# Side-chain swaps in a minibinder against a NADAR domain-containing protein

Our target was a NADAR domain-containing protein from Rotaria sp. Silwood1.

Target sequence: MEEDSLYFYHHNDSFGEFSNLYPSPIELDGHTWPTTEHYFQAQKFISDETHFHNVLQLPKPIEALFYSRKHQSAVRSDWAQMKDGIMLKACMAKFKQHLWLQ

Starting binder: QNLFELSFEEIVKGLSKKDIKIMIRLFTDIDAFNAGLLSKKDIKKLKKYLKKTIKKYPKDSIIGRMARNFYKIIKKQ

Here is the predicted structure of the unmutated complex.
């Protein structure tokens, strides 16, 4: 599985890795996520309660990425179709909760 | 009207995959700027990208509105 975050949505001259790693908690889907990266990686395991909650508990966003790489066989089968919308949803939630409305 | 009064599901209905990726980049770039994480060189690159995006997308499109609003935010700096 190729890079599915940290750098996936960012090419030359973009800065999204800063946003995904910056500790700005978001409220989404009934949980408080430490970063957008945590949310993104946990969605890979939406049907696997154990993996999902393990990702939520990780202290650093880079650990969420490494966790999903380690457990690629448990990633949801529709991930390729869903990942862009999932990332946009997280980014919009972060912007609404922390940036736009202030 | 207000771009962010609509639910996520309503906003993405009319967006191509390319548009979704552009919106992700716009949100993440402005977030990095607001957090103070961009160098002067990075801010210059971001301004250039926003100018190009403003030229490509009309005022009444989601991406056009985002780019114009974000450019105003950065221009104040």
């Amino acid at each position: 599985m190729e890079e599915d975050s940290l750098y996936f949505y960012h090419h030359n001259d973009s800065f999204g890795e800063f946003s995904n790693l910056y500790p700005s908690p978001i409220e989404l889907d009934g949980h408080t996520w430490p970063t957008t990266e945590h949310y993104f990686q946990a969605q890979k395991f939406i049907s696997d309660e154990t993996h999902f909650h393990n990702v939520l508990q990780l202290p650093k966003p880079i650990e969420a990425l490494f966790y999903s790489r380690k457990h690629q066989s448990a990633v949801r089968s529709d991930w390729a179709q869903m990942k862009d919308g999932i990332m946009l949803k997280a980014c919009m939630a972060k912007f609404k909760q922390h940036l736009w409305l202030q | 009207q207000n771009l962010f009064e609509l639910s996520f599901e309503e906003i993405v209905k009319g967006l191509s995959k390319k548009d979704i990726k552009i919106m992700i980049r716009l949100f993440t770039d402005i977030d990095a700027f607001n957090a103070g994480l961009l160098s002067k060189k990075d801010i210059k690159k971001l301004k250039k990208y926003l100018k190009k995006t403003i030229k490509k997308y009309p005022k009444d499109s989601i991406i056009g509105r985002m780019a114009r609003n974000f450019y105003k935010i950065i221009k104040k700096q």

Every structure and binding outcome here was computed rather than measured.

## Trial 1: I24L+N34M

For I24L+N34M, the predicted call was weakened binding relative to the starting design, our first baseline. In the binder's second helix, L24 still met target Y9, D84, M87 and L88, while M34 newly reached target Y22 and W100. But the pose shifted, and binder D31 lost its hydrogen bond to target S19, perhaps outweighing the added packing. Neither swap was kept.

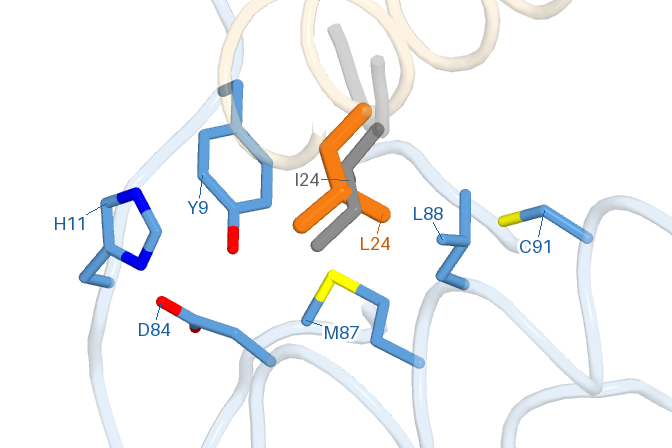
I24L, with the old side chain gray, the new one orange, and target residues including Y9, D84, M87 and L88 blue. In every panel, a dashed line is a polar contact in that particular model; the text goes by what most predictions agree on, which may be fewer bonds.

## Trial 2: L38F

The L38F variant seemed, in the prediction, to bind less strongly than the baseline. From a binder loop, leucine had rested against target F15 and F18. Phenylalanine found no lasting contact, and binder R25 and D29 lost hydrogen bonds to the target backbone. The larger ring may have fitted poorly, and leucine stayed.

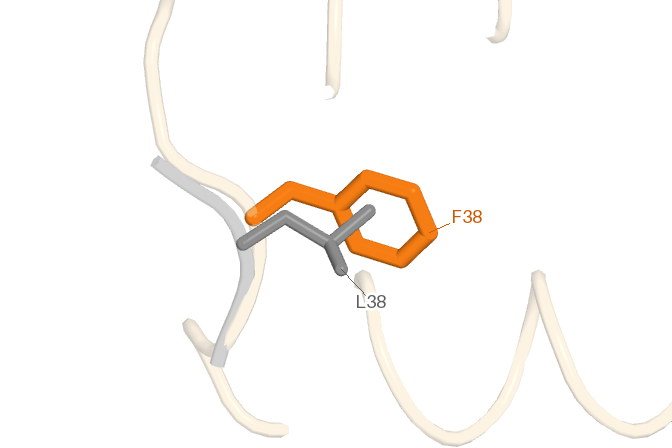
L38F, with the old binder laid onto the new pose.

## Trial 3: D31R

Set against the baseline, D31R had far inferior predicted binding. This second-helix aspartate had made a hydrogen bond to target S19 and a salt bridge to target K94. With arginine, the binder could not be placed reliably. A positive charge facing that lysine was a plausible cause, and the swap was dropped.

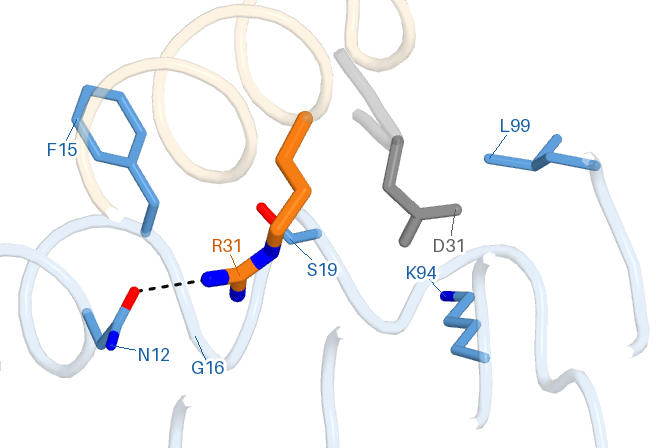
D31R, with target residues including F15, S19 and K94.

## Trial 4: R25Q+I30V

The predicted affinity of R25Q+I30V sank below the baseline. On the second helix, binder R25 had touched target S14 and hydrogen-bonded to the backbone of target D13; glutamine bonded to the backbone of target L6 instead. Binder position 30 only grazed the target before and after. The pose moved, taking binder A32 and L38 off target F18, which may explain the decline. Both swaps were discarded.

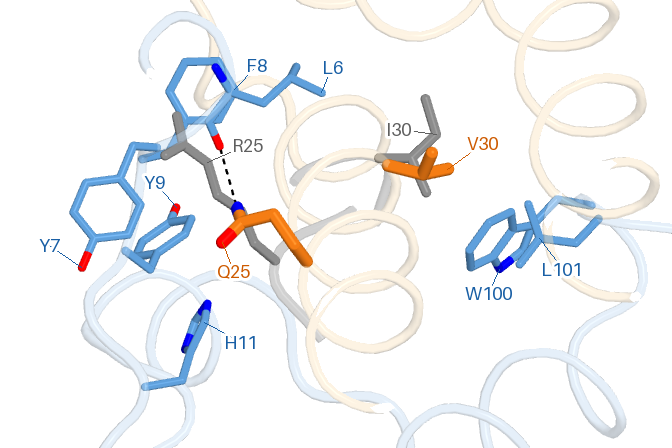
R25Q+I30V, with target residues including L6, Y9, W100 and L101.

## Trial 5: N34Q+Y49W

Once N34Q+Y49W was introduced, the modelled interaction strengthened, and the pair entered the baseline. Neither original residue had held a steady contact. Afterwards binder Q34 merely brushed target L99, and W49, in the third helix, still had no stable partner. Elsewhere, binder L3 gained packing against target F95, and binder R25 a hydrogen bond to the backbone of target N12. The swapped residues' own contacts did not explain the gain.

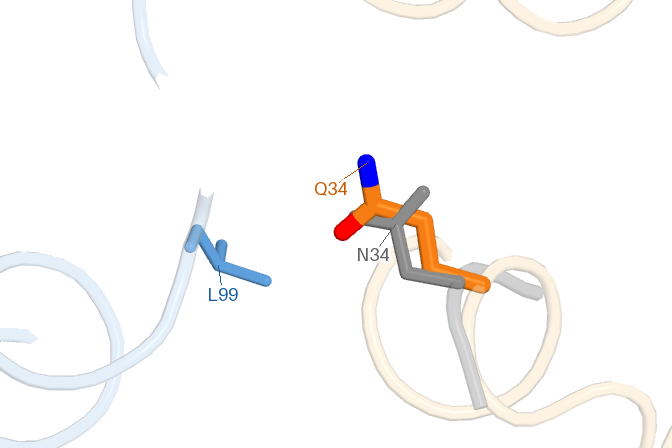
N34Q, with target L99.

## Trial 6: G14S+Q34N

In the G14S+Q34N mutant, predicted binding was greatly diminished, so the baseline stood. Position 14, in the binder's first helix, had no steady contact either way, and both amides at 34 just skimmed target L99. Binder K21 and I24 lost contact with target D84 and Y9, respectively. Serine might have crowded a spot suited to glycine, but this trial could not separate the swaps.

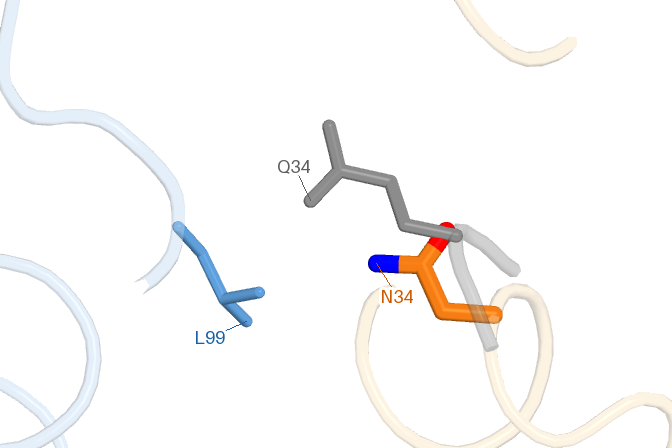
Q34N, with target L99.

## Trial 7: T28R+D31E+T53V

For T28R+D31E+T53V, the predicted call was improved binding over the baseline. Like threonine, binder R28 lay against target G16 and S19, but it added hydrogen bonds to target N20 and the G16 backbone. Binder E31 retained the links to target S19 and K94 and also reached target F15. In the third helix, V53 made glancing contact with target L6.

The pose shifted, and the longer side chains at 28 and 31 may have suited this polar patch. All three swaps were carried forward, with none earning the credit alone.

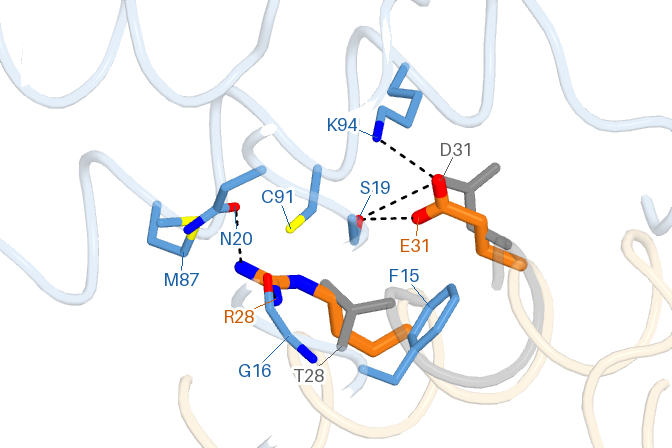
T28R+D31E, with target residues including F15, G16, S19, N20 and K94.

## Trial 8: F8Y+K17H+Q34Y

The modelled F8Y+K17H+Q34Y variant seemed to bind about as strongly as the baseline. In the binder's first helix, Y8 preserved the packing against target G85, L88, K89 and M92 and added a hydrogen bond to the G85 backbone. Binder H17 hardly reached the target. Binder Y34 leaned on target L101, giving up the hydrogen bonds that glutamine now made to target W100. Gains and losses may have cancelled, and nothing was kept.

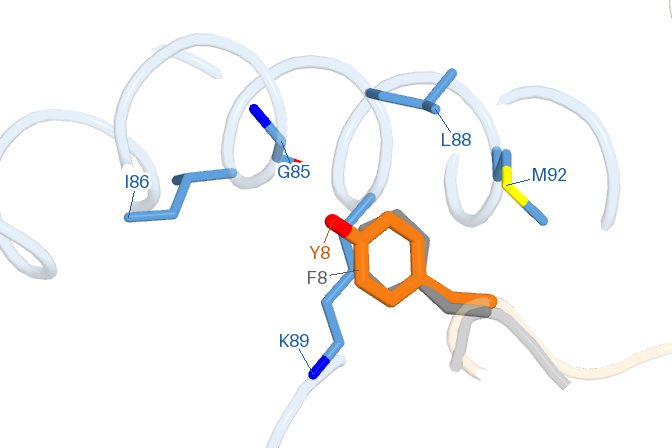
F8Y, with target G85, I86, L88, K89 and M92.

## Trial 9: L3Y+L37I

Set against the baseline, L3Y+L37I was indistinguishable in predicted binding. Both positions lay in binder loops. Tyrosine covered target F95 as leucine had, while isoleucine held target F15 but let go of target F18. Both sites appeared to tolerate another largely hydrophobic side chain, and the baseline was unchanged.

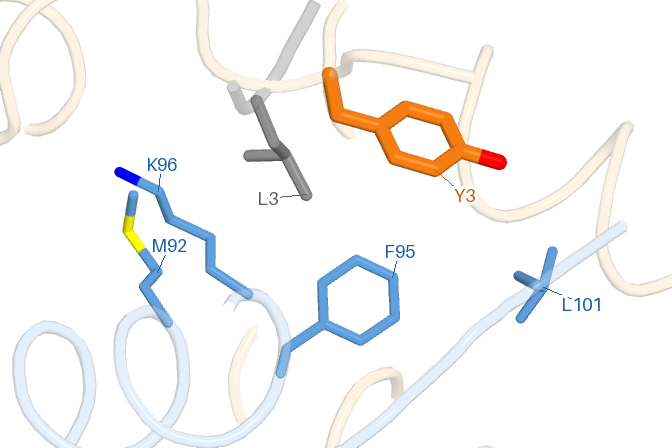
L3Y, with target M92, F95, K96 and L101.

## Trial 10: L37M

The predicted affinity of L37M stayed about level with the baseline. Methionine, flexible and nonpolar, lay against target F15 and F18 just as leucine had, apparently doing the same job. Leucine remained.

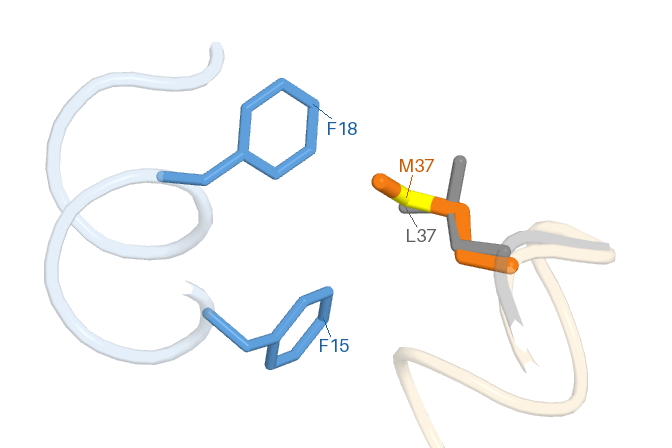
L37M, with target F15 and F18.

## Trial 11: Q34N

Once Q34N was introduced alone, the computed interaction strengthened, giving a new baseline. Glutamine had contacted target L99 and hydrogen-bonded to target W100. The shorter asparagine bonded to the backbones of both target W100 and L101, and it joined binder E31 in packing against L101.

Recall that this swap was part of the large loss in trial 6. Either G14S did that damage, or asparagine needed the surroundings that arrived in trial 7.

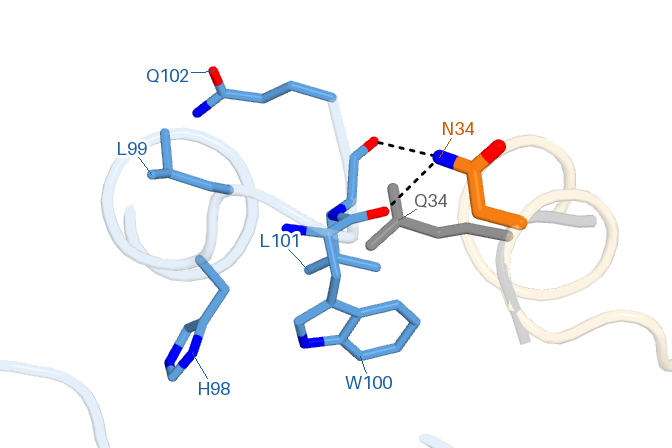
Q34N, with target residues including L99, W100 and L101.

## Trial 12: R25L+E31R

In the R25L+E31R mutant, predicted binding was sharply diminished, and no trustworthy pose emerged. By now binder R25 had no steady contact, whereas binder E31 engaged target F15, S19, K94, W100 and L101. Given trial 3, charge reversal at 31 was the likelier cause, although R25L was never tested alone. Neither was kept.

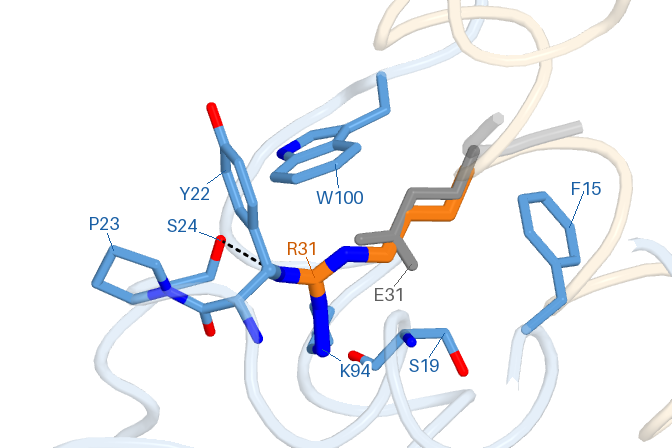
E31R, with target residues including F15, S19, K94 and W100.

## Trial 13: R28D+I30E

For R28D+I30E, the predicted call was much weaker binding than the baseline. Binder R28 had hydrogen-bonded to target S19 and N20; the short aspartate only touched target G16. Binder E30 still met target F95, but put a charge where isoleucine had offered a nonpolar surface. The pose shifted, either swap could have hurt, and both were dropped.

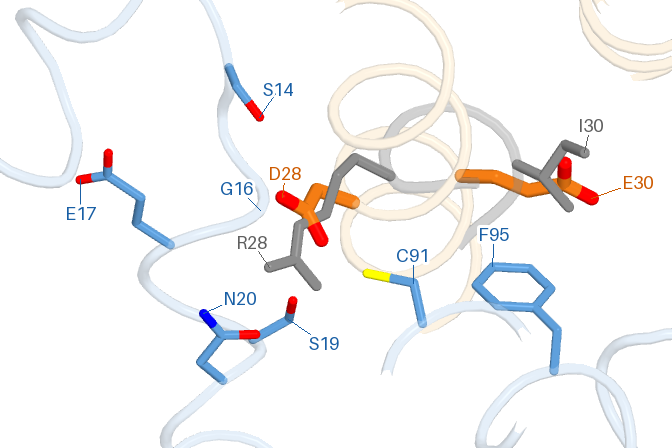
R28D+I30E, with target residues including G16, S19, N20 and F95.

## Trial 14: I24V+R28Y+A32L

The I24V+R28Y+A32L variant seemed, as modelled, to bind far less strongly than the baseline. Along the second helix, V24 traded target D84 for Y9, and L32 traded target F15 for L21. Binder Y28 settled among target F8, Y9, F15 and F18, without arginine's hydrogen bonds. In the altered pose, binder E31 also lost its bond to target S19. Aromatic packing apparently could not replace that polar network, and the baseline held.

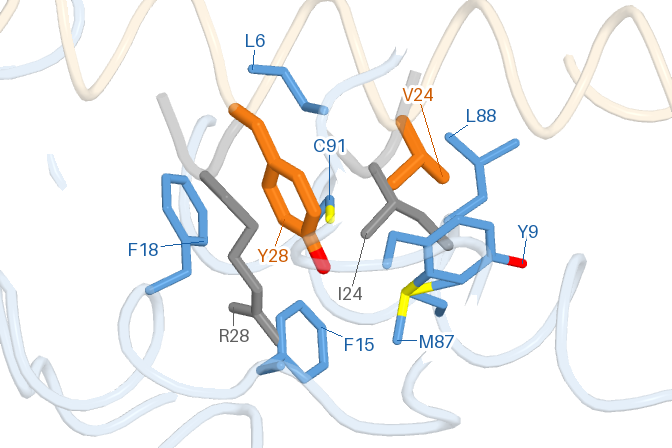
I24V+R28Y, with target residues including Y9, F15, F18, M87 and L88.

## Trial 15: F8L

Set against the baseline, F8L showed inferior predicted binding. The binder's ring had spanned target G85, L88, K89 and M92, while leucine sat against target M82, G85 and I86. Binder L3 and F4 also came off target F95. Since tyrosine had preserved the original packing, a broad aromatic ring probably mattered here. Phenylalanine stayed.

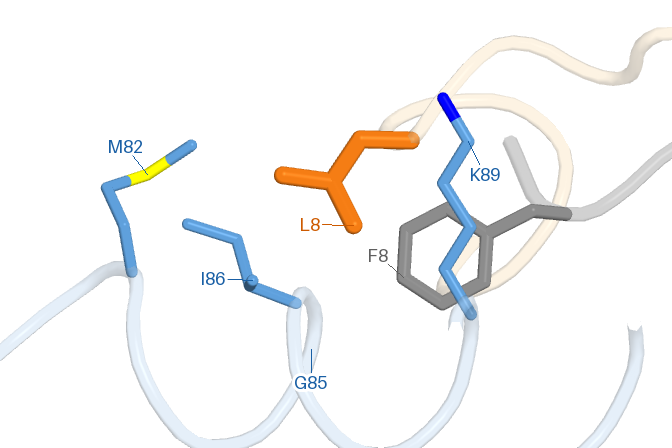
F8L, with the old binder laid onto the new pose, beside target M82, G85, I86 and K89.

## Trial 16: R28Q+N34L

The predicted affinity of R28Q+N34L fell below the baseline. Binder Q28 touched target Y9 and S19 but lacked arginine's hydrogen bonds. Binder L34, whose side chain cannot form such bonds, lost hold of target W100 and L101. Removing two polar attachments plausibly explained the decline, and neither swap was kept.

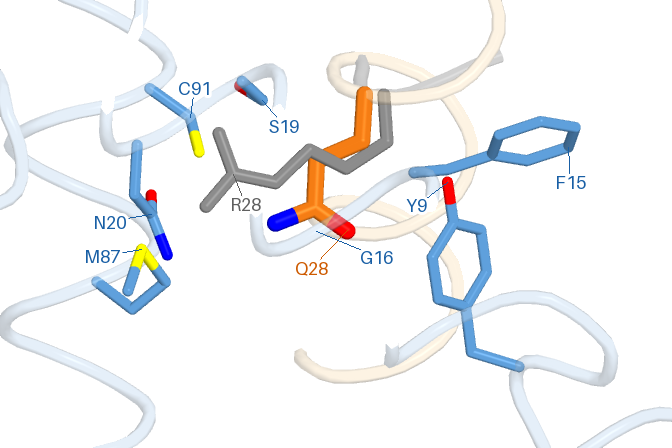
R28Q, with target residues including Y9, S19 and N20.

## The best design and what the target wants

The best design came from trial 11 and carried T28R+D31E+Y49W+T53V, with position 34 back at asparagine. Its interface was confidently modelled, and its predicted binding was far better than the starting design's.

Final binder: QNLFELSFEEIVKGLSKKDIKIMIRLFRDIEAFNAGLLSKKDIKKLKKWLKKVIKKYPKDSIIGRMARNFYKIIKKQ

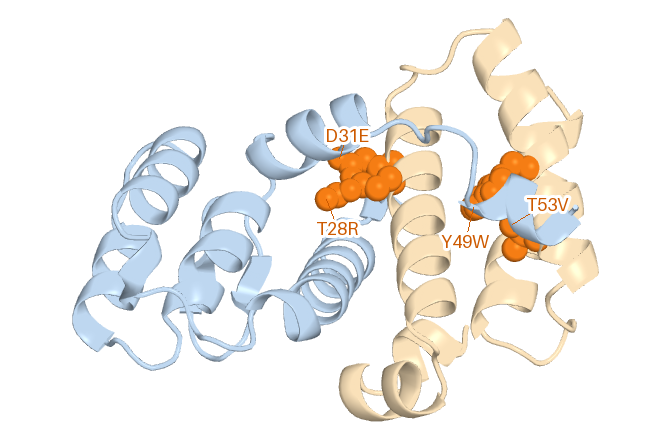
The final complex, with the target pale blue, the binder pale orange, and side chains that differ from the start as orange spheres.

So what should we take away? The predictions favored a hydrophobic face against target L88, M92 and F95, supplied by binder L3, F4, F8, I11, I20, M23, I24, F27 and I30. Several of these were never varied, but position 8 did best with an aromatic ring. In the loop beside target F15, binder position 37 accepted several nonpolar side chains, while 38 preferred leucine to phenylalanine.

They also favored three polar attachments: arginine at 28 for target S19 and N20, an acid at 31 for target S19 and K94, and, in the final setting, asparagine at 34 for the backbone of target W100 and L101. Binder W49 ended up against target L6, although its contribution was never isolated.

Above all, the predictions argued against arginine at 31. With less certainty, because those swaps came in groups, they also discouraged replacing R28, placing a charge at 30, or trading hydrogen bonds for extra hydrophobic packing.